# Editing a minibinder against a Psychrobacter DUF2007 protein

The target is a DUF2007 domain-containing protein from Psychrobacter.

Target sequence: MTDQVDNWHKLARYDTNMQGELHANLLRNNDITVSLQPLSAMPGMNSGIVLWVQDTDLAQAQRILDSIDTDEASLPESDDDNGGTL

Starting minibinder: SSRAEQEAALNIVIDKALPKVIARIRRKGLKPDEKQTRRIMEKDKEEILAERPKSIKEARNMFLANLRKLFQ

A model of the two together, with the target as the first chain:
């Protein structure tokens, strides 16, 4: 899959729709136009989703996403592993 | 377990996870939208329930796996 189609550039691919929608929402809140391309239409599937931005916004969008991807430690763990904090 | 029991369990997980996700977004200097974030989590809940998990534990683990990926 190419990283560019016309004036759009692939910014990221996510394993879950939830992650993609959250990141898209954050970019929109910063006035960046985004498009989400789901890799599967089936609800509840472990689908991937691709996030596209305009070429002119790519650098700004990358900086925003980099700021949120630097620390994963505070979110809950799975119960199958150790009984979870939630 | 029934779909209703699984949904109730996932609602509890969402209620606990939402403030943590909002706090993390704010800590990074970004502006969260709490209503939109909850809606996104609830949409994931509905997607999980549509897969017909076998148990409450399975449903919770599916949601928690997706939650861990939010900031990877």
């Amino acid at each position: 899959m190419t990283d560019q189609v016309d004036n759009w550039h692939k910014l990221a691919r996510y394993d879950t729709n939830m992650q993609g929608e959250l990141h898209a929402n954050l970019l929109r809140n910063n006035d960046i136009t985004v498009s989400l391309q789901p890799l599967s239409a089936m609800p509840g599937m472990n689908s991937g989703i691709v996030l596209w931005v305009q070429d002119t916004d790519l650098a700004q969008a990358q900086r925003i996403l980099d700021s949120i991807d630097t620390d994963e430690a505070s979110l809950p763990e799975s119960d199958d592993d150790n009984g979870g904090t939630l | 377990s029934s779909r209703a029991e699984q949904e109730a369990a996932l609602n509890i997980v969402i209620d606990k996870a939402l403030p943590k996700v909002i706090a993390r977004i704010r800590r990074k200097g970004l502006k969260p939208d709490e209503k939109q974030t909850r809606r996104i989590m609830e949409k994931d809940k509905e997607e999980i329930l549509a897969e017909r998990p076998k148990s409450i534990k399975e449903a919770r683990n599916m949601f928690l796996a997706n939650l861990r990926k939010l900031f990877q």

All structures and binding effects described here are computed by a model rather than measured.

## p.Arg24His

With p.Arg24His, in the binder's first helix, predicted affinity rises. The arginine only grazes target Ile68 and the loop beyond it, whereas histidine settles against target Ile68 and Ala73, so a compact ring probably fits this spot better than a long, flexible chain. Other contacts rearrange too: binder Ala17 meets target Pro76, and binder Leu30 trades target Ile68 for Asn30. This variant becomes the working design.

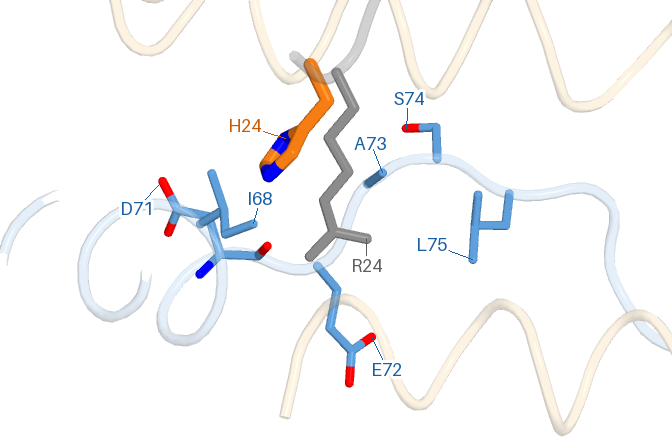
The p.Arg24His site, with the old side chain in gray, the new one in orange, and target residues including Ile68 and Ala73 in blue. Throughout, dashed lines are the polar contacts of just the one model drawn; the text follows the consensus of the predictions, so the two can differ.

## p.Lys16Glu

Reversing a charge in the first helix with p.Lys16Glu leaves predicted affinity about where it was. Glutamate rests on target Pro76, which the lysine hardly reaches, and binder His24 gains a hydrogen bond to the backbone of target Asp69. Binder Lys20, however, stops packing against target Ser74. These changes may offset one another, and the working design keeps Lys16.

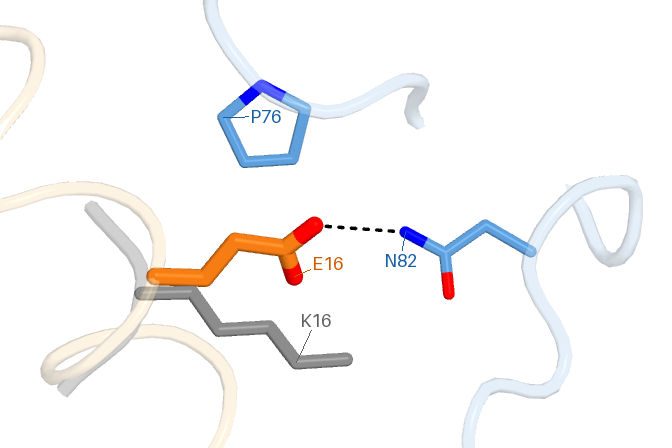
The p.Lys16Glu edit with target Pro76 and Asn82.

## p.Lys20Arg

One helical turn along, the predicted effect of p.Lys20Arg is neutral. Lysine lies against target Ser74 and hydrogen-bonds to its backbone. Arginine stretches across target Ser74, Leu75 and Pro76 and bonds to the Leu75 backbone instead. One backbone partner seems as useful as the other, and the edit is not kept.

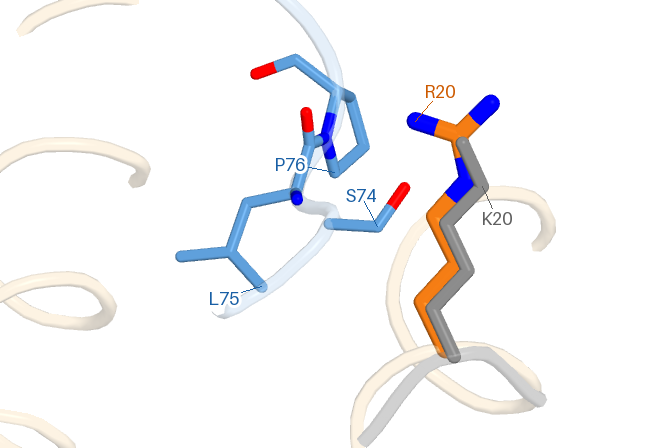
The p.Lys20Arg edit beside target Ser74, Leu75 and Pro76.

## p.Phe71Leu

The p.Phe71Leu variant, altered in the binder's C-terminal tail, is a much poorer predicted binder. Phenylalanine sits against target Ala73 and Leu75 in the working design. With leucine the binder cannot be placed reliably, so there are no new contacts to interpret. Hydrophobicity alone is apparently insufficient here, and Phe71 stays.

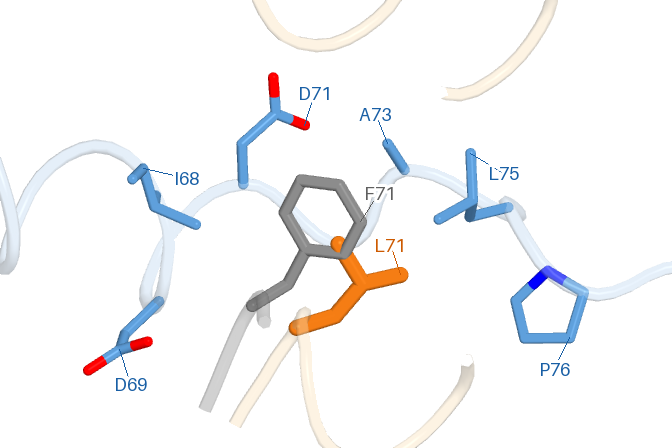
The p.Phe71Leu edit with target residues including Ile68, Ala73 and Leu75.

## p.Arg60Thr

In the third helix, p.Arg60Thr is expected neither to help nor to hurt. Arginine donates a hydrogen bond to the backbone of target Glu77, while the shorter threonine finds no lasting partner. Binder Lys57 picks up a salt bridge with target Asp80, which may compensate along this acidic loop. The working design retains Arg60.

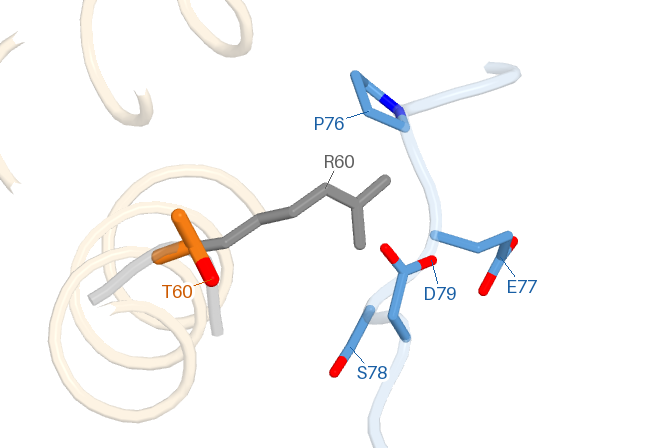
The p.Arg60Thr edit alongside target Pro76 through Asp79.

## p.Lys69Leu

Predicted affinity hardly moves with p.Lys69Leu, near the end of the third helix. Both side chains lean on target Gln19. The hydrogen bond from the binder's backbone to that residue disappears, and binder Leu64 gains contact with target Glu77. The positive charge seems dispensable at this stage, but the edit is left behind.

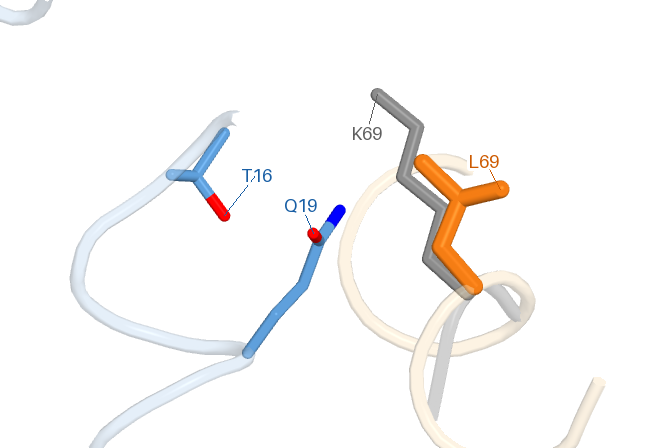
The p.Lys69Leu edit with target Thr16 and Gln19.

## p.Lys20Leu

Back in the first helix, p.Lys20Leu gives about as good a predicted binder as the working design. Leucine cannot make the lysine's hydrogen bond to the backbone of target Ser74 and lies against target Pro76 instead. With lysine, arginine and leucine all faring alike, this position looks permissive. Lys20 remains.

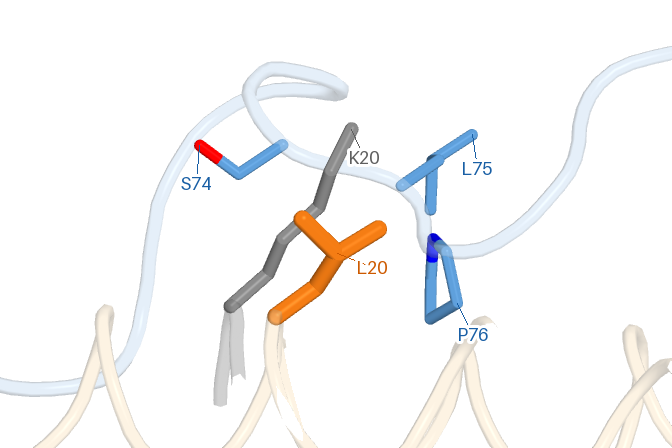
The p.Lys20Leu edit next to target Ser74, Leu75 and Pro76.

## p.Glu47Ile

The second-helix edit p.Glu47Ile has little predicted effect. Glutamate makes only glancing contact with target Asn17, and isoleucine touches target Gly44. A glycine offers little surface for burying a branched hydrophobic group, which may be why nothing is gained. The working design is unchanged.

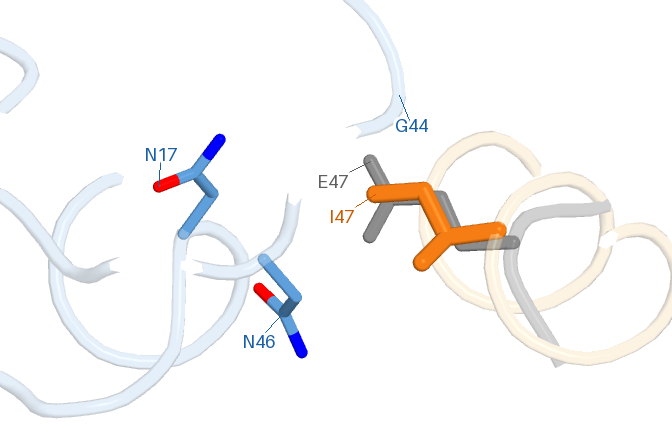
The p.Glu47Ile edit with target Asn17, Gly44 and Asn46.

## p.Gln36Asn

Shortening an amide in the second helix through p.Gln36Asn keeps predicted affinity level. Glutamine rests against target Asn25; asparagine preserves that contact and adds a hydrogen bond, while binder Asp33 closes on target Asn29. A surface hydrogen bond often just replaces one to water, a plausible reason for the tie. The edit is not carried forward.

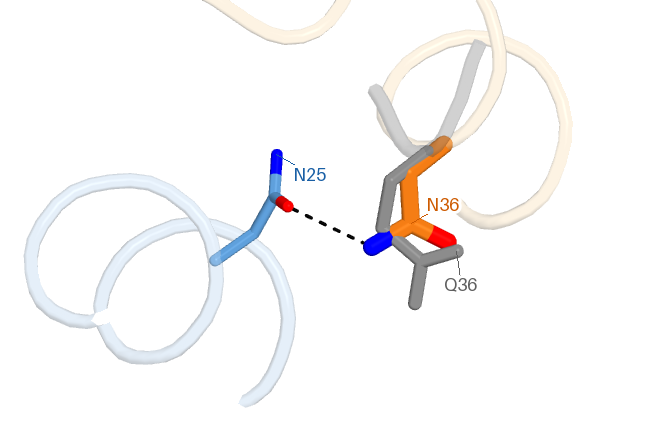
The p.Gln36Asn edit beside target Asn25.

## p.Ile40Thr

Predicted affinity falls with p.Ile40Thr, a turn further along the second helix. Isoleucine spans Met18, Glu21, Leu22 and Asn25 on one face of a target helix. Threonine still meets target Met18 and Leu22 and hydrogen-bonds to Asn25, but covers less of that face, and binder Thr37 loses its own bond to target Asn25. The site seems to prefer the larger nonpolar group, so Ile40 stays.

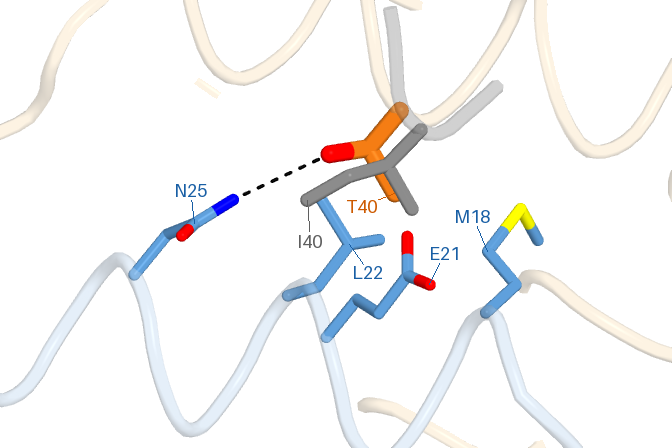
The p.Ile40Thr edit with target Met18, Glu21, Leu22 and Asn25.

## p.Gln72Met

At the binder's C terminus, p.Gln72Met makes no appreciable difference to predicted affinity. Glutamine merely brushes target Asp69, and methionine holds no consistent contact. The hydrophobic side chain apparently finds nowhere to lodge, and the working design keeps Gln72.

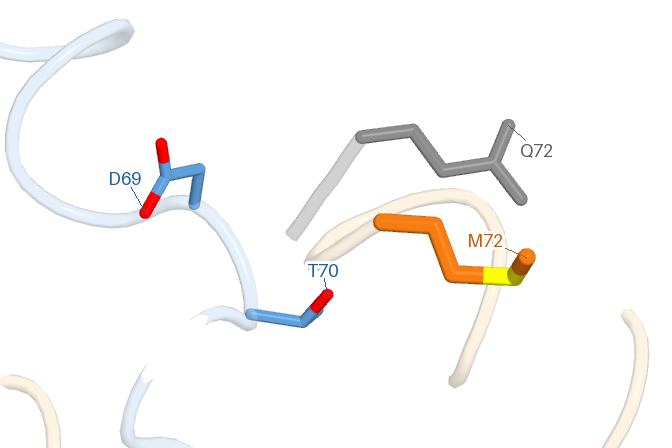
The p.Gln72Met edit near target Asp69 and Thr70.

## p.Leu64Arg

With p.Leu64Arg, in the third helix, predicted affinity increases sharply. Leucine lies against target Pro76 and Ser78, whereas arginine runs along target Glu77 and hydrogen-bonds to its backbone. A long, positively charged donor plausibly suits this acidic loop.

The benefit may also be spread more widely. Binder Met41 and Leu70 now both reach target Met18, and binder Lys69 forms a salt bridge with target Asp15, although some contacts go, including that of binder Ile25 with target Leu26. Arg64 joins His24 in the working design.

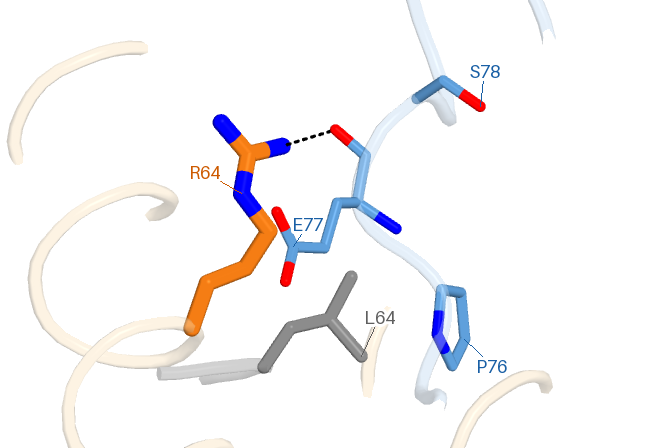
The p.Leu64Arg edit alongside target Pro76, Glu77 and Ser78.

## p.Lys16Glu revisited

On the updated working design, the predicted effect of p.Lys16Glu is again neutral. This time the lysine has a salt bridge with target Asp79, and glutamate gives it up without finding another stable partner. That ion pair presumably contributes little. Lys16 is retained.

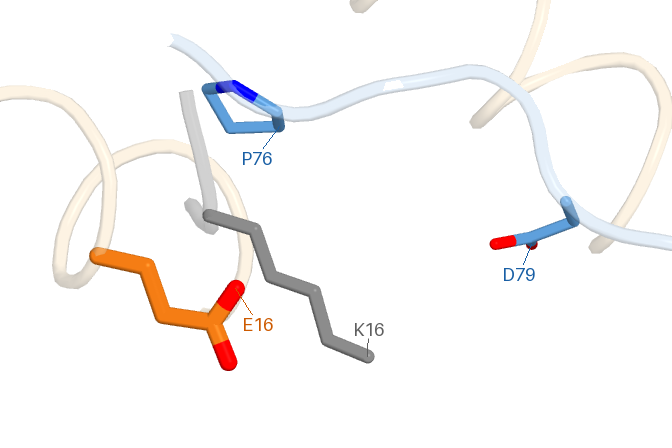
The p.Lys16Glu edit with target Pro76 and Asp79.

## p.Phe71Asn

Placing a polar residue in the tail with p.Phe71Asn is expected to hurt. Phenylalanine now nestles among target Leu22, Ile68 and Ala73, with a main-chain hydrogen bond to the backbone of target Thr70. Asparagine exchanges all this for contact with target Glu72, and binder Met41 and Leu70 come away from target Met18. A small amide probably cannot stand in for the ring on this nonpolar patch, and the edit is dropped.

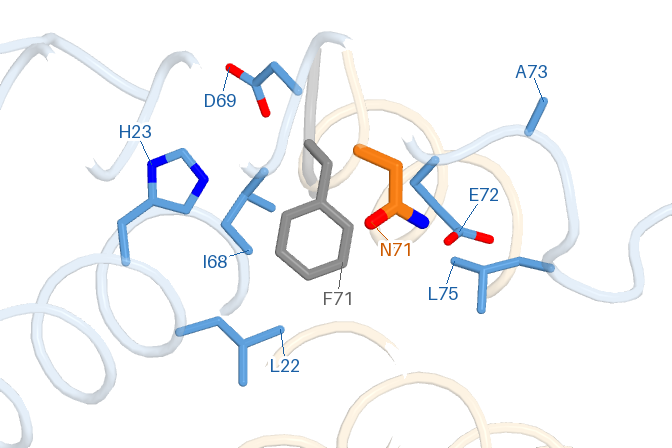
The p.Phe71Asn edit with target residues including Leu22, Ile68, Glu72 and Ala73.

## p.Met41Arg

Predicted affinity falls steeply with p.Met41Arg in the second helix. Binder Met41 touches target Met18 in the working design, but the arginine variant yields no trustworthy arrangement of the complex. The cost of bringing a charge into the hydrophobic cluster around target Met18 is a reasonable guess at the cause. Met41 stays.

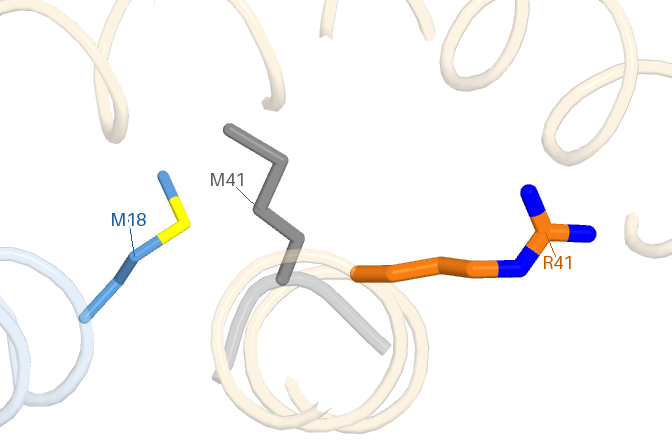
The p.Met41Arg variant laid onto the earlier design's pose, with target Met18.

## p.Asp33Leu

For p.Asp33Leu, in the loop joining the binder's first two helices, the predicted effect is strongly negative. Aspartate only skims target Asn25 and Asn29, and the leucine variant has no dependable placement, so the contacts do not explain the loss. The working design keeps Asp33.

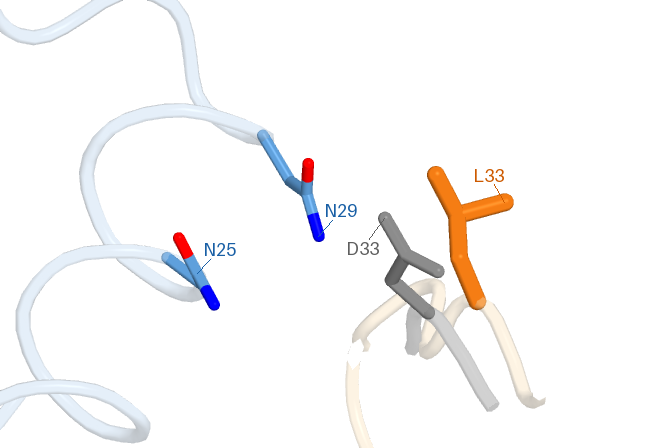
The p.Asp33Leu edit near target Asn25 and Asn29.

## p.Asp33Thr

A small polar replacement at the same position, p.Asp33Thr, also makes a far poorer predicted binder. Again the complex is too uncertain to read, so polarity alone does not seem enough. Aspartate just ahead of a helix often stabilizes its first turn, and its particular charge and geometry may matter to the binder's own shape. Threonine can cap helices too, however, so this is tentative. The edit is set aside.

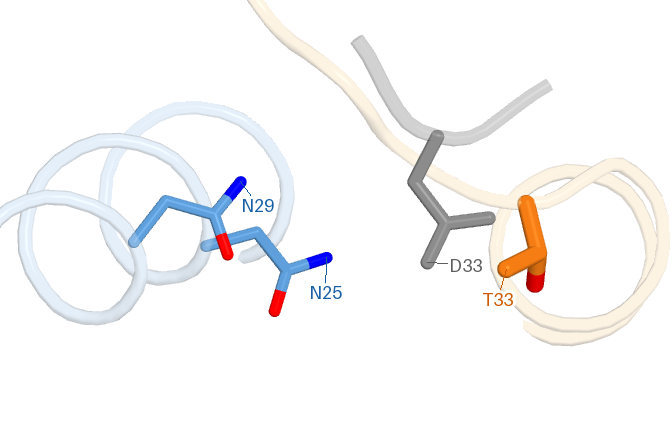
The p.Asp33Thr edit with target Asn25 and Asn29.

## p.Phe71Ala

Predicted affinity decreases when p.Phe71Ala removes the tail's aromatic ring. Alanine keeps none of the contacts with target Leu22, Ile68, Thr70 or Ala73. The binder shifts, and its Leu70 loses both target Met18 and a backbone hydrogen bond to target His23. All three replacements suggest that the ring's size and shape help seat the binder, though the contacts do not say why leucine fares worst. Phe71 is kept.

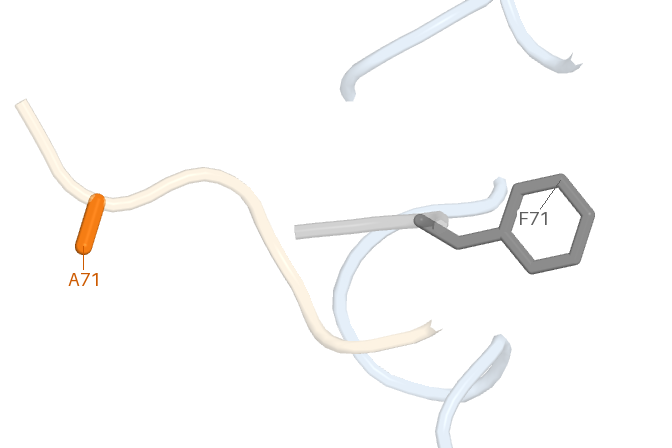
The p.Phe71Ala edit, with the old binder laid onto the new pose and no target residue close enough to draw.

## p.Pro32Val

The p.Pro32Val variant, changed in the loop between the first two helices, is a better predicted binder. Valine, like proline, scarcely reaches target Asn29, so direct contact does not explain the gain. Nearby, binder Gln36 leaves target Asn25 to hydrogen-bond with Asn29; further off, binder Lys69 loses its salt bridge with target Asp15. Releasing proline's backbone constraint may let the loop settle more favorably. The edit enters the working design.

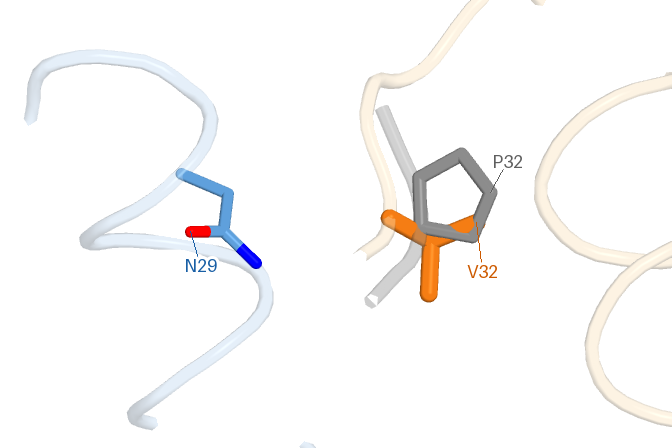
The p.Pro32Val edit beside target Asn29.

## The design with p.Arg24His/p.Pro32Val/p.Leu64Arg

The best design overall carries p.Arg24His/p.Pro32Val/p.Leu64Arg. It is a much better predicted binder than the starting design, and its interface is modelled with confidence.

Final sequence: SSRAEQEAALNIVIDKALPKVIAHIRRKGLKVDEKQTRRIMEKDKEEILAERPKSIKEARNMFRANLRKLFQ

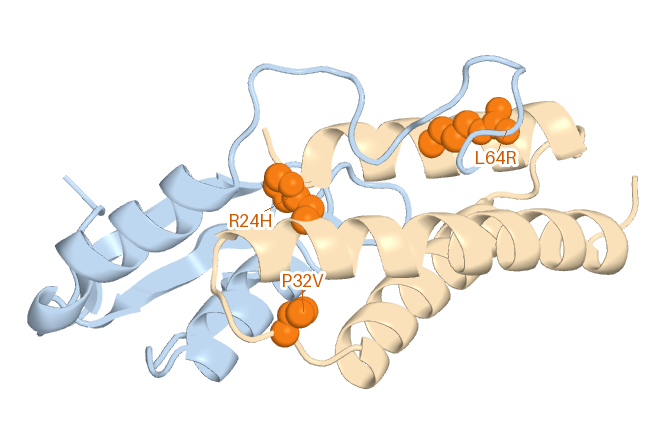
The whole final complex, with the target in pale blue, the binder in pale orange, and side chains that differ from the start as orange spheres.

## What this target wants from a binder

The predictions favor nonpolar coverage of the target helix bearing Met18 and Leu22. In the final complex, binder Ile40, Met41, Phe63, Leu67 and Leu70 gather around target Met18, with Ile40 and Leu70 also covering target Leu22. Of these binder positions only 40 and 41 are probed, and both appear to need a sizeable hydrophobic side chain. Binder position 71, which ends up against target Ile68, favors phenylalanine over every alternative tried.

Around that core, the predictions favor histidine at binder position 24, where it finally hydrogen-bonds to the backbone of target Ile68, and arginine at binder position 64, facing the target's acidic tail. That arginine brings the largest predicted gain, yet it finishes against target Leu86, so its value may lie more in charge and reach than in one fixed hydrogen bond. The binder's first connecting loop does best with Val32 and Asp33, although neither makes much contact with the target.

The changes to avoid, by these predictions, are a small polar residue at binder position 40, arginine at 41, loss of the ring at 71 and replacement of Asp33. The edits tried at binder positions 16, 20, 36, 47, 60, 69 and 72 are tolerated without predicted benefit, even when they add a hydrogen bond or extend the packing.